Peptide deformylase is the enzyme that removes the formyl group from the N-terminal methionine of newly made bacterial proteins. The site considered here is an exposed β-strand, its neighboring strands and an acidic loop alongside. The binder is a 126-residue nanobody, and both chains are numbered sequentially, without an antibody numbering scheme. All complexes described are computer models, and the binding outcomes are predictions drawn from them rather than measurements.

Target sequence: MAIRNIRKIGDDVLRKKCKEITEITPRDLVLIKDMAETMYAADGVGLAAPQVGILKRLFVIDIRDEEGLMVFINPEILETSGSQIDDEGCLSVPGESCEVERPNYVKVRAFNEKGEQFILEAEGLLARAVLHENDHLNGVLYVDYRK

Starting design: QVQLVESGGGLVQAGDSLRLSCAASGRTFSIKSTAWFRQAPGKEREFVAAIRSSDGRTYYADSVRGRFTISKDNAKNTVNLRMNSLKSEDTAIYYCAASEYILLNPGRSEDAYDYWGQGTQVTVSS

Co-folded model of the target and the binder:
Amino acid sequence: MAIRNIRKIGDDVLRKKCKEITEITPRDLVLIKDMAETMYAADGVGLAAPQVGILKRLFVIDIRDEEGLMVFINPEILETSGSQIDDEGCLSVPGESCEVERPNYVKVRAFNEKGEQFILEAEGLLARAVLHENDHLNGVLYVDYRK
Amino acid sequence: QVQLVESGGGLVQAGDSLRLSCAASGRTFSIKSTAWFRQAPGKEREFVAAIRSSDGRTYYADSVRGRFTISKDNAKNTVNLRMNSLKSEDTAIYYCAASEYILLNPGRSEDAYDYWGQGTQVTVSS
């Protein structure tokens, strides 16, 4: 229900390492809903918890494909392969984009908001989104790859 | 930990229908995704259909879409494949496969599945 303030580059929170969620609480469920609403209001395809000032290993993605909103709690990148080059932007770096090389394929394991484990094998834009959001959990921004 | 047993295979004529069943036993509560694969003589095993336990979403290979239906019977812990309008090219050993993970982007790769049955033969004569 609530739009959260998106933290911008220069804010120290974006550079900190996020902590694992050991128990999904009702407050976490509210955070997830707020993050999704914040992402949609900004026309984004992904949002990580540190971008709204919360240092938890949590991000959401919706690239407007048939799977819809995906929630990633305690994500673990299992495998990457291939390569792609495309423009990347970030809600925390408004008005900017640059070309970033990333793997074309990623296999990731995470928990959803119901506490269930899932595996996603993603390619292209979805793979880029997963890796972009996962970087936020480690204090890495896409501009770190800028030439 | 999970055992899968296929049944319902046999010899049928082209145009007939057949229903395969995959019975799961053991830690069946852990199964999140189930699929059918098939292997024709001299060919690699190929994806046929899958069903995801979390939301009942189904996926089909193009070669069977509109003819085959995958479904789950939660009371019996079975996943069924109803095959209509069978063709000679549907002749194969049909395998049931299951995963403890919810599989997104349908998980058509064999590596996505943890458990496999021994298979049941389907033969379609003209």
């Amino acid at each position: 229900m609530a739009i959260r303030n998106i933290r911008k580059i220069g804010d120290d929170v974006l550079r900190k390492k996020c902590k694992e969620i050991t128990e999904i609480t009702p407050r976490d469920l509210v955070l997830i809903k707020d993050m999704a609403e914040t992402m949609y209001a900004a026309d984004g395809v992904g949002l990580a918890a540190p971008q709204v000032g919360i240092l938890k290993r949590l991000f959401v993605i919706d690239i407007r494909d048939e799977e819809g909103l995906m929630v990633f709690i305690n994500p673990e990148i299992l495998e990457t392969s291939g390569s792609q080059i495309d423009d990347e932007g970030c809600l925390s770096v408004p008005g900017e984009s640059c070309e970033v090389e990333r793997p074309n394929y990623v296999k990731v394991r995470a928990f959803n908001e119901k506490g269930e484990q899932f595996i996603l094998e993603a390619e292209g834009l979805l793979a880029r989104a997963v890796l972009h959001e996962n970087d936020h959990l480690n204090g890495v921004l896409y501009v770190d790859y800028r030439k | 930990q999970v055992q899968l047993v296929e049944s319902g295979g046999g010899l049928v004529q082209a145009g007939d229908s057949l229903r395969l069943s995959c019975a799961a036993s053991g830690r069946t509560f852990s199964i999140k995704s189930t699929a059918w694969f098939r292997q024709a003589p001299g060919k690699e095993r190929e994806f046929v259909a899958a069903i995801r336990s979390s939301d009942g979403r189904t996926y089909y290979a193009d070669s069977v879409r509109g003819r085959f239906t995958i479904s789950k019977d939660n009371a019996k812990n079975t996943v069924n494949l109803r095959m209509n309008s069978l063709k000679s090219e549907d002749t194969a050993i049909y395998y049931c496969a299951a995963s403890e993970y919810i599989l997104l982007n349908p998980g058509r790769s064999e590596d996505a599945y943890d458990y496999w049955g021994q298979g049941t033969q389907v033969t379609v004569s003209s």

In the starting design, CDR3 runs along the target's strand, with binder I102 making backbone hydrogen bonds to target Q117 and I119, and binder L104 to I119. Binder Y101 lies against target R109, Q117 and I119, while the side chains of I102 and L104 meet a largely hydrophobic patch around target F118. From CDR2, binder R52, R57 and Y59 converge on target E67 in the acidic loop. Each variant is built on and compared with the working design, the best one up to that point. Substitutions always refer to the binder.

I102V/N105M, in CDR3, is predicted to be deleterious. In the working design, I102 rests on target E116 and F118, and N105 touches target L120 while hydrogen-bonding with E67 and the backbone of E121. Valine is a carbon shorter than isoleucine, and methionine lacks asparagine's amide, so both packing and polar contact may suffer. The variant cannot be placed reliably on the target, which leaves its new contacts unknown.

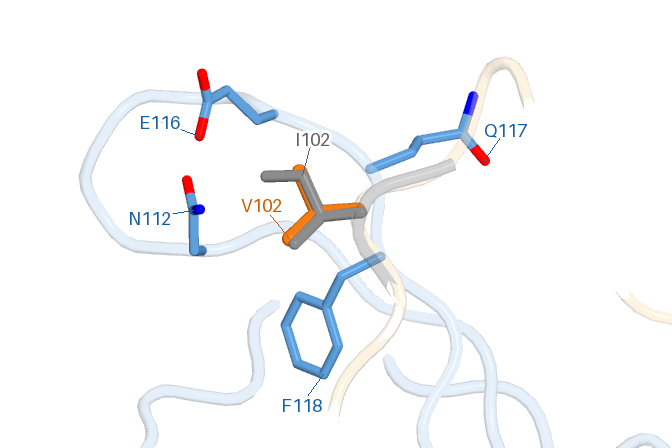
I102V beside target N112, E116, Q117 and F118, with the old side chain in gray, the new one in orange and the target's residues in blue. These views use one predicted model apiece and draw its polar contacts as dashes; only those that persist from model to model count as bonds in the text.

R52Y/N105H is predicted to bind worse. Tyrosine cannot keep the salt bridge from binder R52 to target E67, and histidine puts a rigid ring where N105 sits against target L120. Either could contribute, but the modeled binding mode is too uncertain to say. The starting design remains the working design.

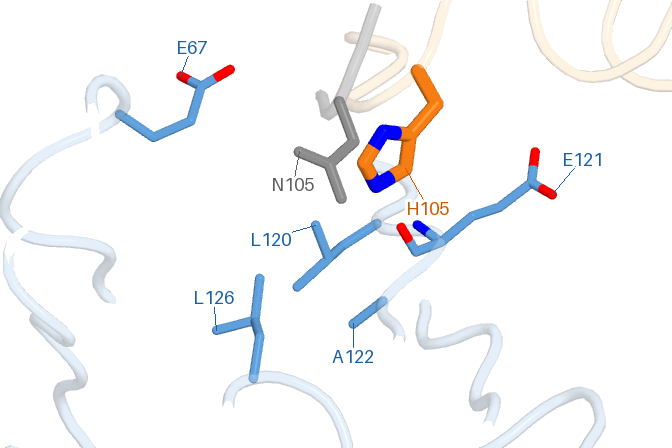
N105H, with the variant overlaid on the earlier design's pose, near target E67, L120, E121 and L126.

With S33D/S54N/E110L, computed binding goes up. In CDR2, S54 has no lasting contact with the target, whereas the longer N54 hydrogen-bonds to target E116. Binder R108 also comes to lie against target E121. Position 33 in CDR1 and position 110 in CDR3 make no persistent contact before or after. The new hydrogen bond is a plausible source of the gain, though the substitutions are not separated. All three are carried forward.

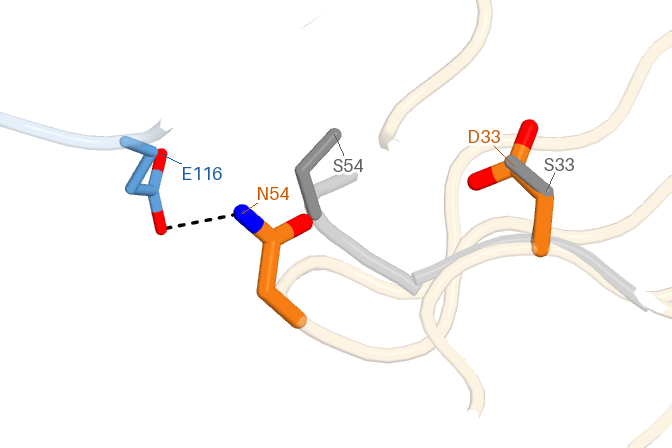
S54N and S33D, shown with target E116.

For R108H/S109H, in CDR3, the predicted effect is strongly negative. Binder R108 lies along target E121 and forms a salt bridge with E123, and binder S109 hydrogen-bonds to E121. Histidine is shorter than arginine and mostly uncharged, and it is much bulkier than serine, so the pair probably suits these glutamates poorly. No dependable model of the complex emerges.

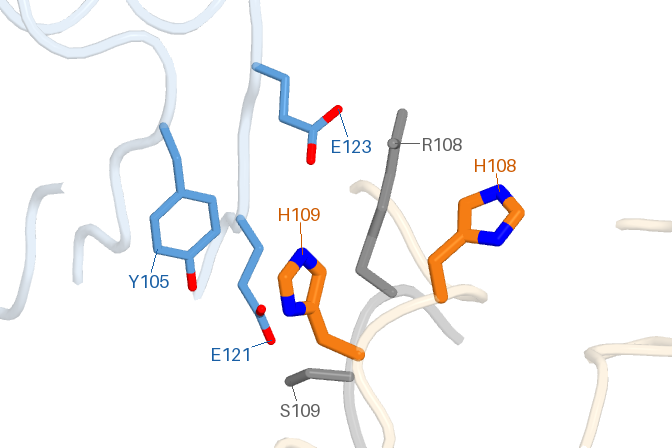
S109H and R108H near target Y105, E121 and E123.

L104K/S109Q is predicted to bind much worse, and its position on the target is unresolved. Binder L104 normally sits among target M70, F118 and L120, where burying a lysine's charge would be costly. Glutamine at binder position 109 can still form hydrogen bonds, but may be too long to reproduce serine's bond to target E121.

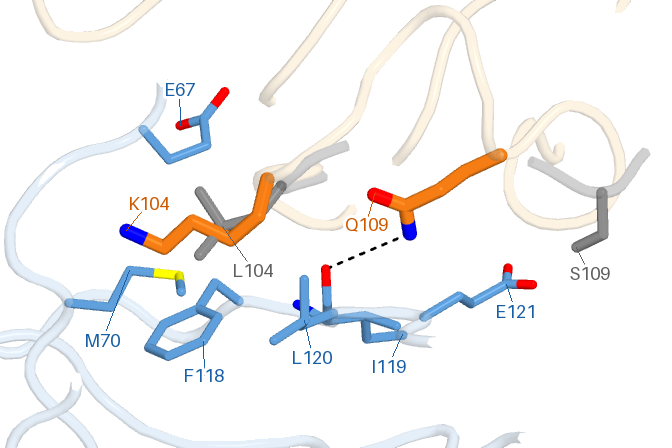
L104K and S109Q with target E67, M70, F118, I119, L120 and E121.

Computed binding falls steeply with Y59T/R108D. Threonine is probably too short to make the hydrogen bond from binder Y59 to target E67. Aspartate replaces the arginine paired with target E123 and would present a negative charge to both E121 and E123. These explanations rest on the old contacts, since the variant has no trustworthy placement.

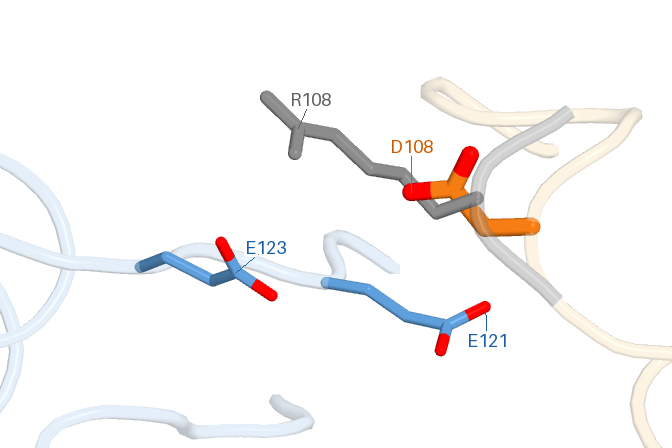
R108D beside target E121 and E123.

Y59K/I102V is predicted to be deleterious. Despite its positive charge, binder K59 does not take over tyrosine's bond to target E67 and finds no stable partner. Binder V102 keeps the contact with target F118 and the backbone bond to I119, but loses isoleucine's contact with E116. Both positions give something up, and the working design is unchanged.

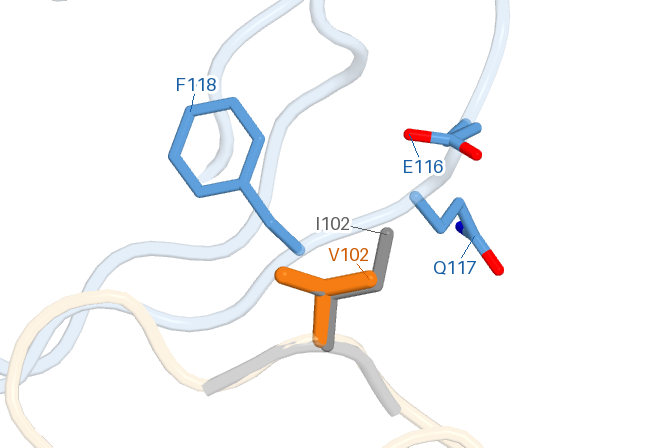
I102V with target E116, Q117 and F118.

N54S/L110E is predicted to be strongly deleterious. It reverses two accepted substitutions, leaving S33D as the only difference from the start, and the model no longer settles on a binding mode. Binder N54's hydrogen bond to target E116 is removed, and a negative charge returns to CDR3 near an acidic surface. This suggests that the earlier gain depends on N54, L110 or both, and that D33 is not sufficient.

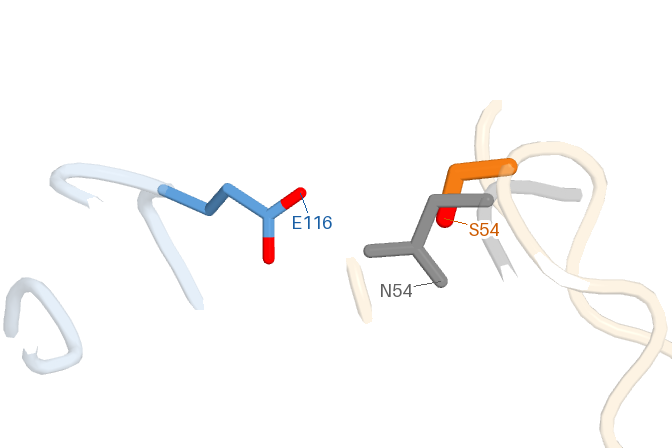
N54S next to target E116.

Y101W/N105F/S109N is predicted to bind far worse. Tryptophan enlarges the ring that lies on target R109, Q117 and I119. Phenylalanine adds bulk beside target L120, and asparagine lengthens the small side chain bonded to target E121. Crowding along CDR3 is one possible cause, but without a reliable complex it cannot be traced to a position.

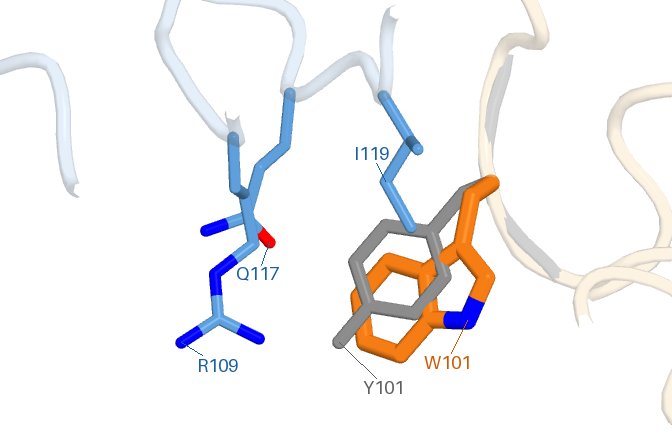
Y101W, with the variant superposed on the earlier design's pose, beside target R109, Q117 and I119.

The predicted effect of N54Q/I102L is strongly negative. Both are conservative changes: glutamine extends the amide that bonds to target E116, and leucine moves the branch point of the side chain resting on target E116 and F118. Isoleucine's β-branching favors strand conformations, which may matter at a residue that pairs with the target's backbone. The new contacts cannot be established.

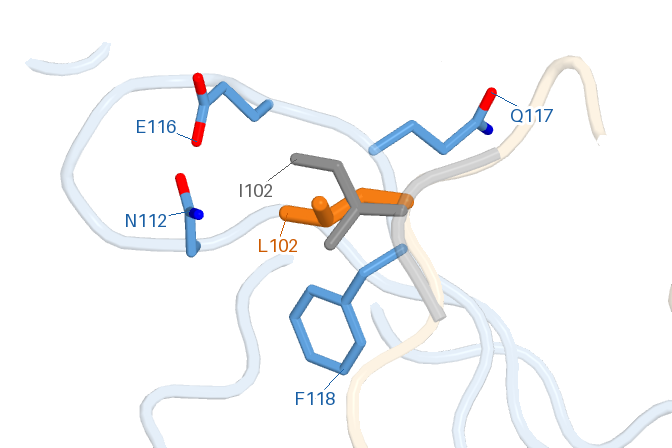
I102L near target N112, E116, Q117 and F118.

With Y101K/L103Y/N105G, computed binding drops sharply and the nanobody's placement becomes uncertain. Lysine removes the aromatic ring at binder position 101 and would bring a positive charge close to target R109. Tyrosine enlarges L103, which touches target I119, and glycine removes the side chain that meets target L120. Glycine may also loosen this stretch of CDR3.

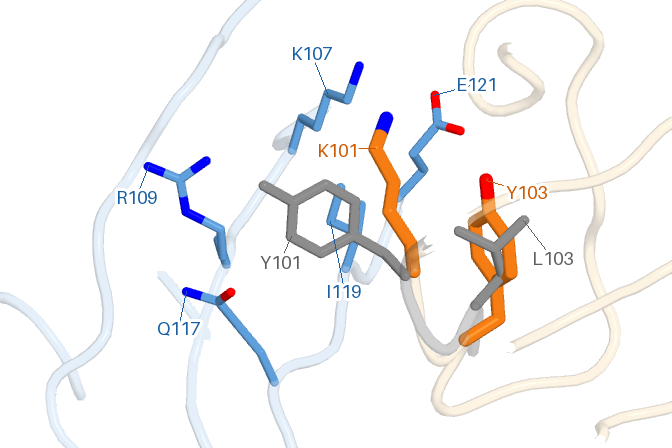
Y101K and L103Y, with the variant laid over the earlier design's pose, near target K107, R109, Q117, I119 and E121.

N54R/Y101R is predicted to be strongly deleterious, again without a well-defined complex. Arginine at binder position 54 could in principle pair with target E116, but it is far longer than the asparagine bonded there. At binder position 101 it would face target R109, like charge against like. Tryptophan, lysine and arginine there all belong to poorer variants, which is consistent with a preference for tyrosine, although none is tried alone.

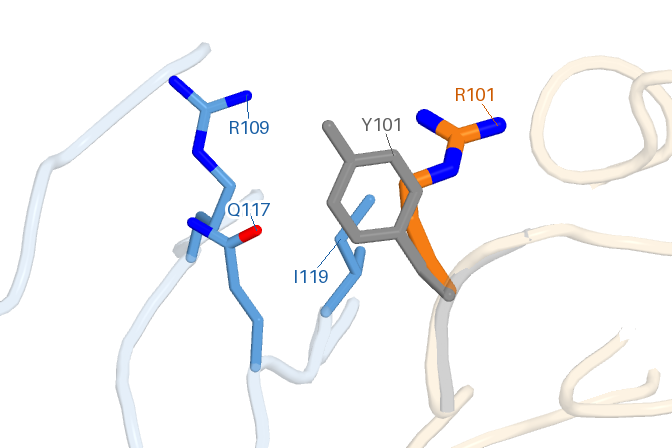
Y101R, with the variant placed on the earlier design's pose, beside target R109, Q117 and I119.

R57K/N105R is predicted to be beneficial. In CDR2, K57 keeps the salt bridge to target E67 but loses arginine's hydrogen bond to the backbone of E66. In CDR3, R105 gives up asparagine's backbone bond with target E67, forms a salt bridge with D65 and lies against L126 as well as L120. Arginine seems well matched here, with a hydrocarbon stem for the leucines and a charged tip for the acidic loop, though its share of the gain is not isolated. The pair joins the working design.

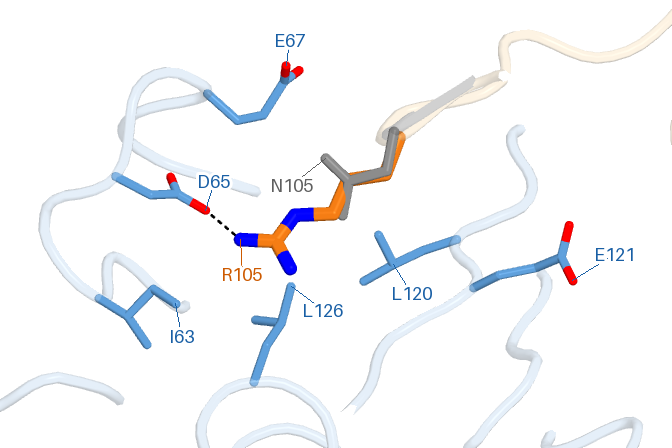
N105R among target I63, D65, E67, L120, E121 and L126.

G107R/A112S, in CDR3, is predicted to bind better. Where glycine has no lasting contact, binder R107 lies against target Y105 and E121, makes a backbone hydrogen bond with E121 and forms a salt bridge with E123. Binder S112, like the alanine before it, only grazes E121. Elsewhere, binder L104 adds a backbone bond to target E121 and Y101 reaches target F118, while binder R108 loses E121 and E123 and N54 loses its bond to target E116. R107 appears to take over R108's role as the strand pairing lengthens. Both substitutions are kept.

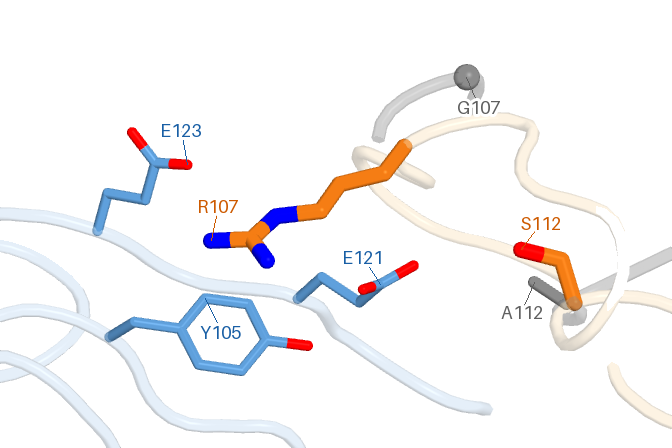
G107R and A112S with target Y105, E121 and E123.

For R52T/L103I/L104V, computed binding goes down a long way. Binder T52 loses arginine's marginal contact with target E67, and I103 sits more firmly on target I119 than leucine does. Binder V104 keeps target F118 and L120 and adds E67, but lacks the backbone bond to E121. Binder R107 loses its backbone bond to E121 too, Y101 leaves target F118, and binder D111 comes close to the like-charged target E79. These costs may outweigh a salt bridge gained between binder K57 and target E67 and a new backbone bond between binder S109 and target E121.

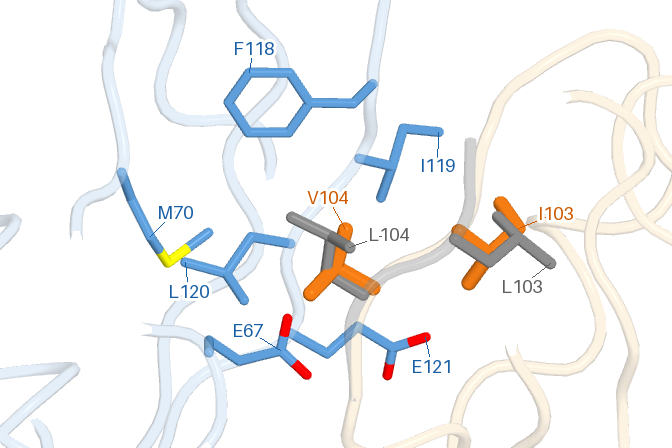
L104V and L103I near target E67, M70, F118, I119, L120 and E121.

L104V/R105Y is predicted to bind much worse. Binder Y105 covers target E67, L120 and L126 but cannot keep arginine's salt bridge to D65. V104 again touches target E67, F118 and L120 without the backbone bond to E121, and binder R107's backbone bond to E121 is lost as well. Binder L103 gains contact with target I119, and S112 gains hydrogen bonds to target K107 and E121, apparently too little to compensate. The working design stays as it is.

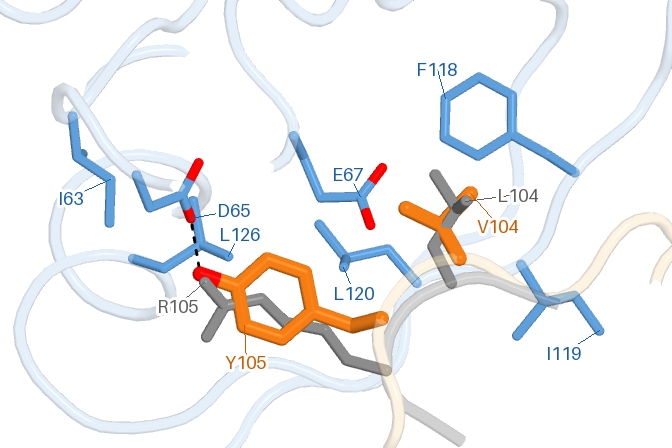
L104V and R105Y with target I63, D65, E67, F118, I119, L120 and L126.

D33S/L104V is predicted to be strongly beneficial. Here V104 touches target E67, F118 and L120 while retaining the backbone bonds to both I119 and E121. Binder Y59 gains a hydrogen bond to target E67, R105 settles against E67, and R108 forms a salt bridge with target E79. Binder Y101 loses target F118, and R107 loses target Y105.

Position 33, now back to serine, has no persistent contact in either form, so contacts do not explain its part; shedding a negative charge near an acidic target may help. L104V also appears in the two preceding variants, so valine's value seems to depend on the residues around it, and it cannot be given sole credit. This variant becomes the working design.

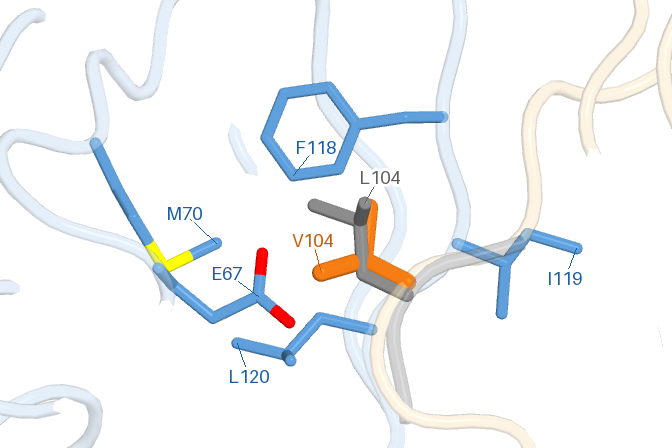
L104V among target E67, M70, F118, I119 and L120.

The predicted effect of Y59D/R105K/S109Y is strongly negative. Binder D59 loses tyrosine's packing and hydrogen bond with target E67, an acid that would tend to repel it. K105 preserves arginine's salt bridges to target D65 and E66 and its contact with L120, but trades E67 for L126. Binder Y109 leans on target Y105 and gives up serine's hydrogen bonds with target K107 and E121. Binder R108 also loses target E79, S81 and Y105, while R52 gains a salt bridge to target E67. Since the charge pairing at binder position 105 survives, the losses around 59, 108 and 109 are the likelier cause.

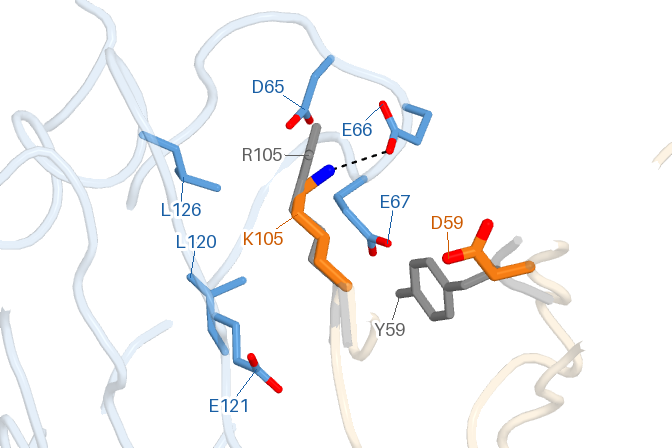
R105K and Y59D near target D65, E66, E67, L120, E121 and L126.

The best design overall is the one reached with D33S/L104V. It differs from the start by S54N/R57K/L104V/N105R/G107R/E110L/A112S, its interface is modeled with confidence, and it is predicted to bind far better than the starting design.

Final design: QVQLVESGGGLVQAGDSLRLSCAASGRTFSIKSTAWFRQAPGKEREFVAAIRSNDGKTYYADSVRGRFTISKDNAKNTVNLRMNSLKSEDTAIYYCAASEYILVRPRRSLDSYDYWGQGTQVTVSS

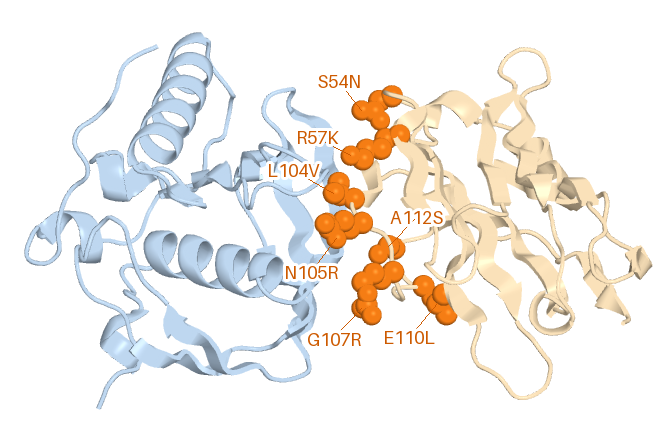
The whole final complex, with the target in pale blue, the binder in pale orange and the side chains that differ from the start as orange spheres.

Against this target, the predictions favor a CDR3 that pairs backbone to backbone with target Q117, I119 and E121. Along that stretch they favor binder Y101 against target R109, Q117 and I119, and aliphatic residues at 102 to 104: isoleucine on target F118, leucine on I119 and, in the final context, valine against F118 and L120. Around this core they favor arginines facing acids, with binder R105 at target D65 and E66, R107 at E123 and R108 at E79. Shorter polar residues complete the edge, binder S109 bonding with target K107 and E121, and binder D111 pairing with target K107. From CDR2, Y59 supplies both a ring and a hydroxyl for target E67.

The predictions disfavor variants that put a positive charge at binder position 101 or 104, an acid at 59 or 108, or a larger side chain at 109, as well as those that replace Y59 or I102 or lose backbone bonds to target E121. Because every variant combines substitutions, these preferences are inferred from patterns rather than from single changes.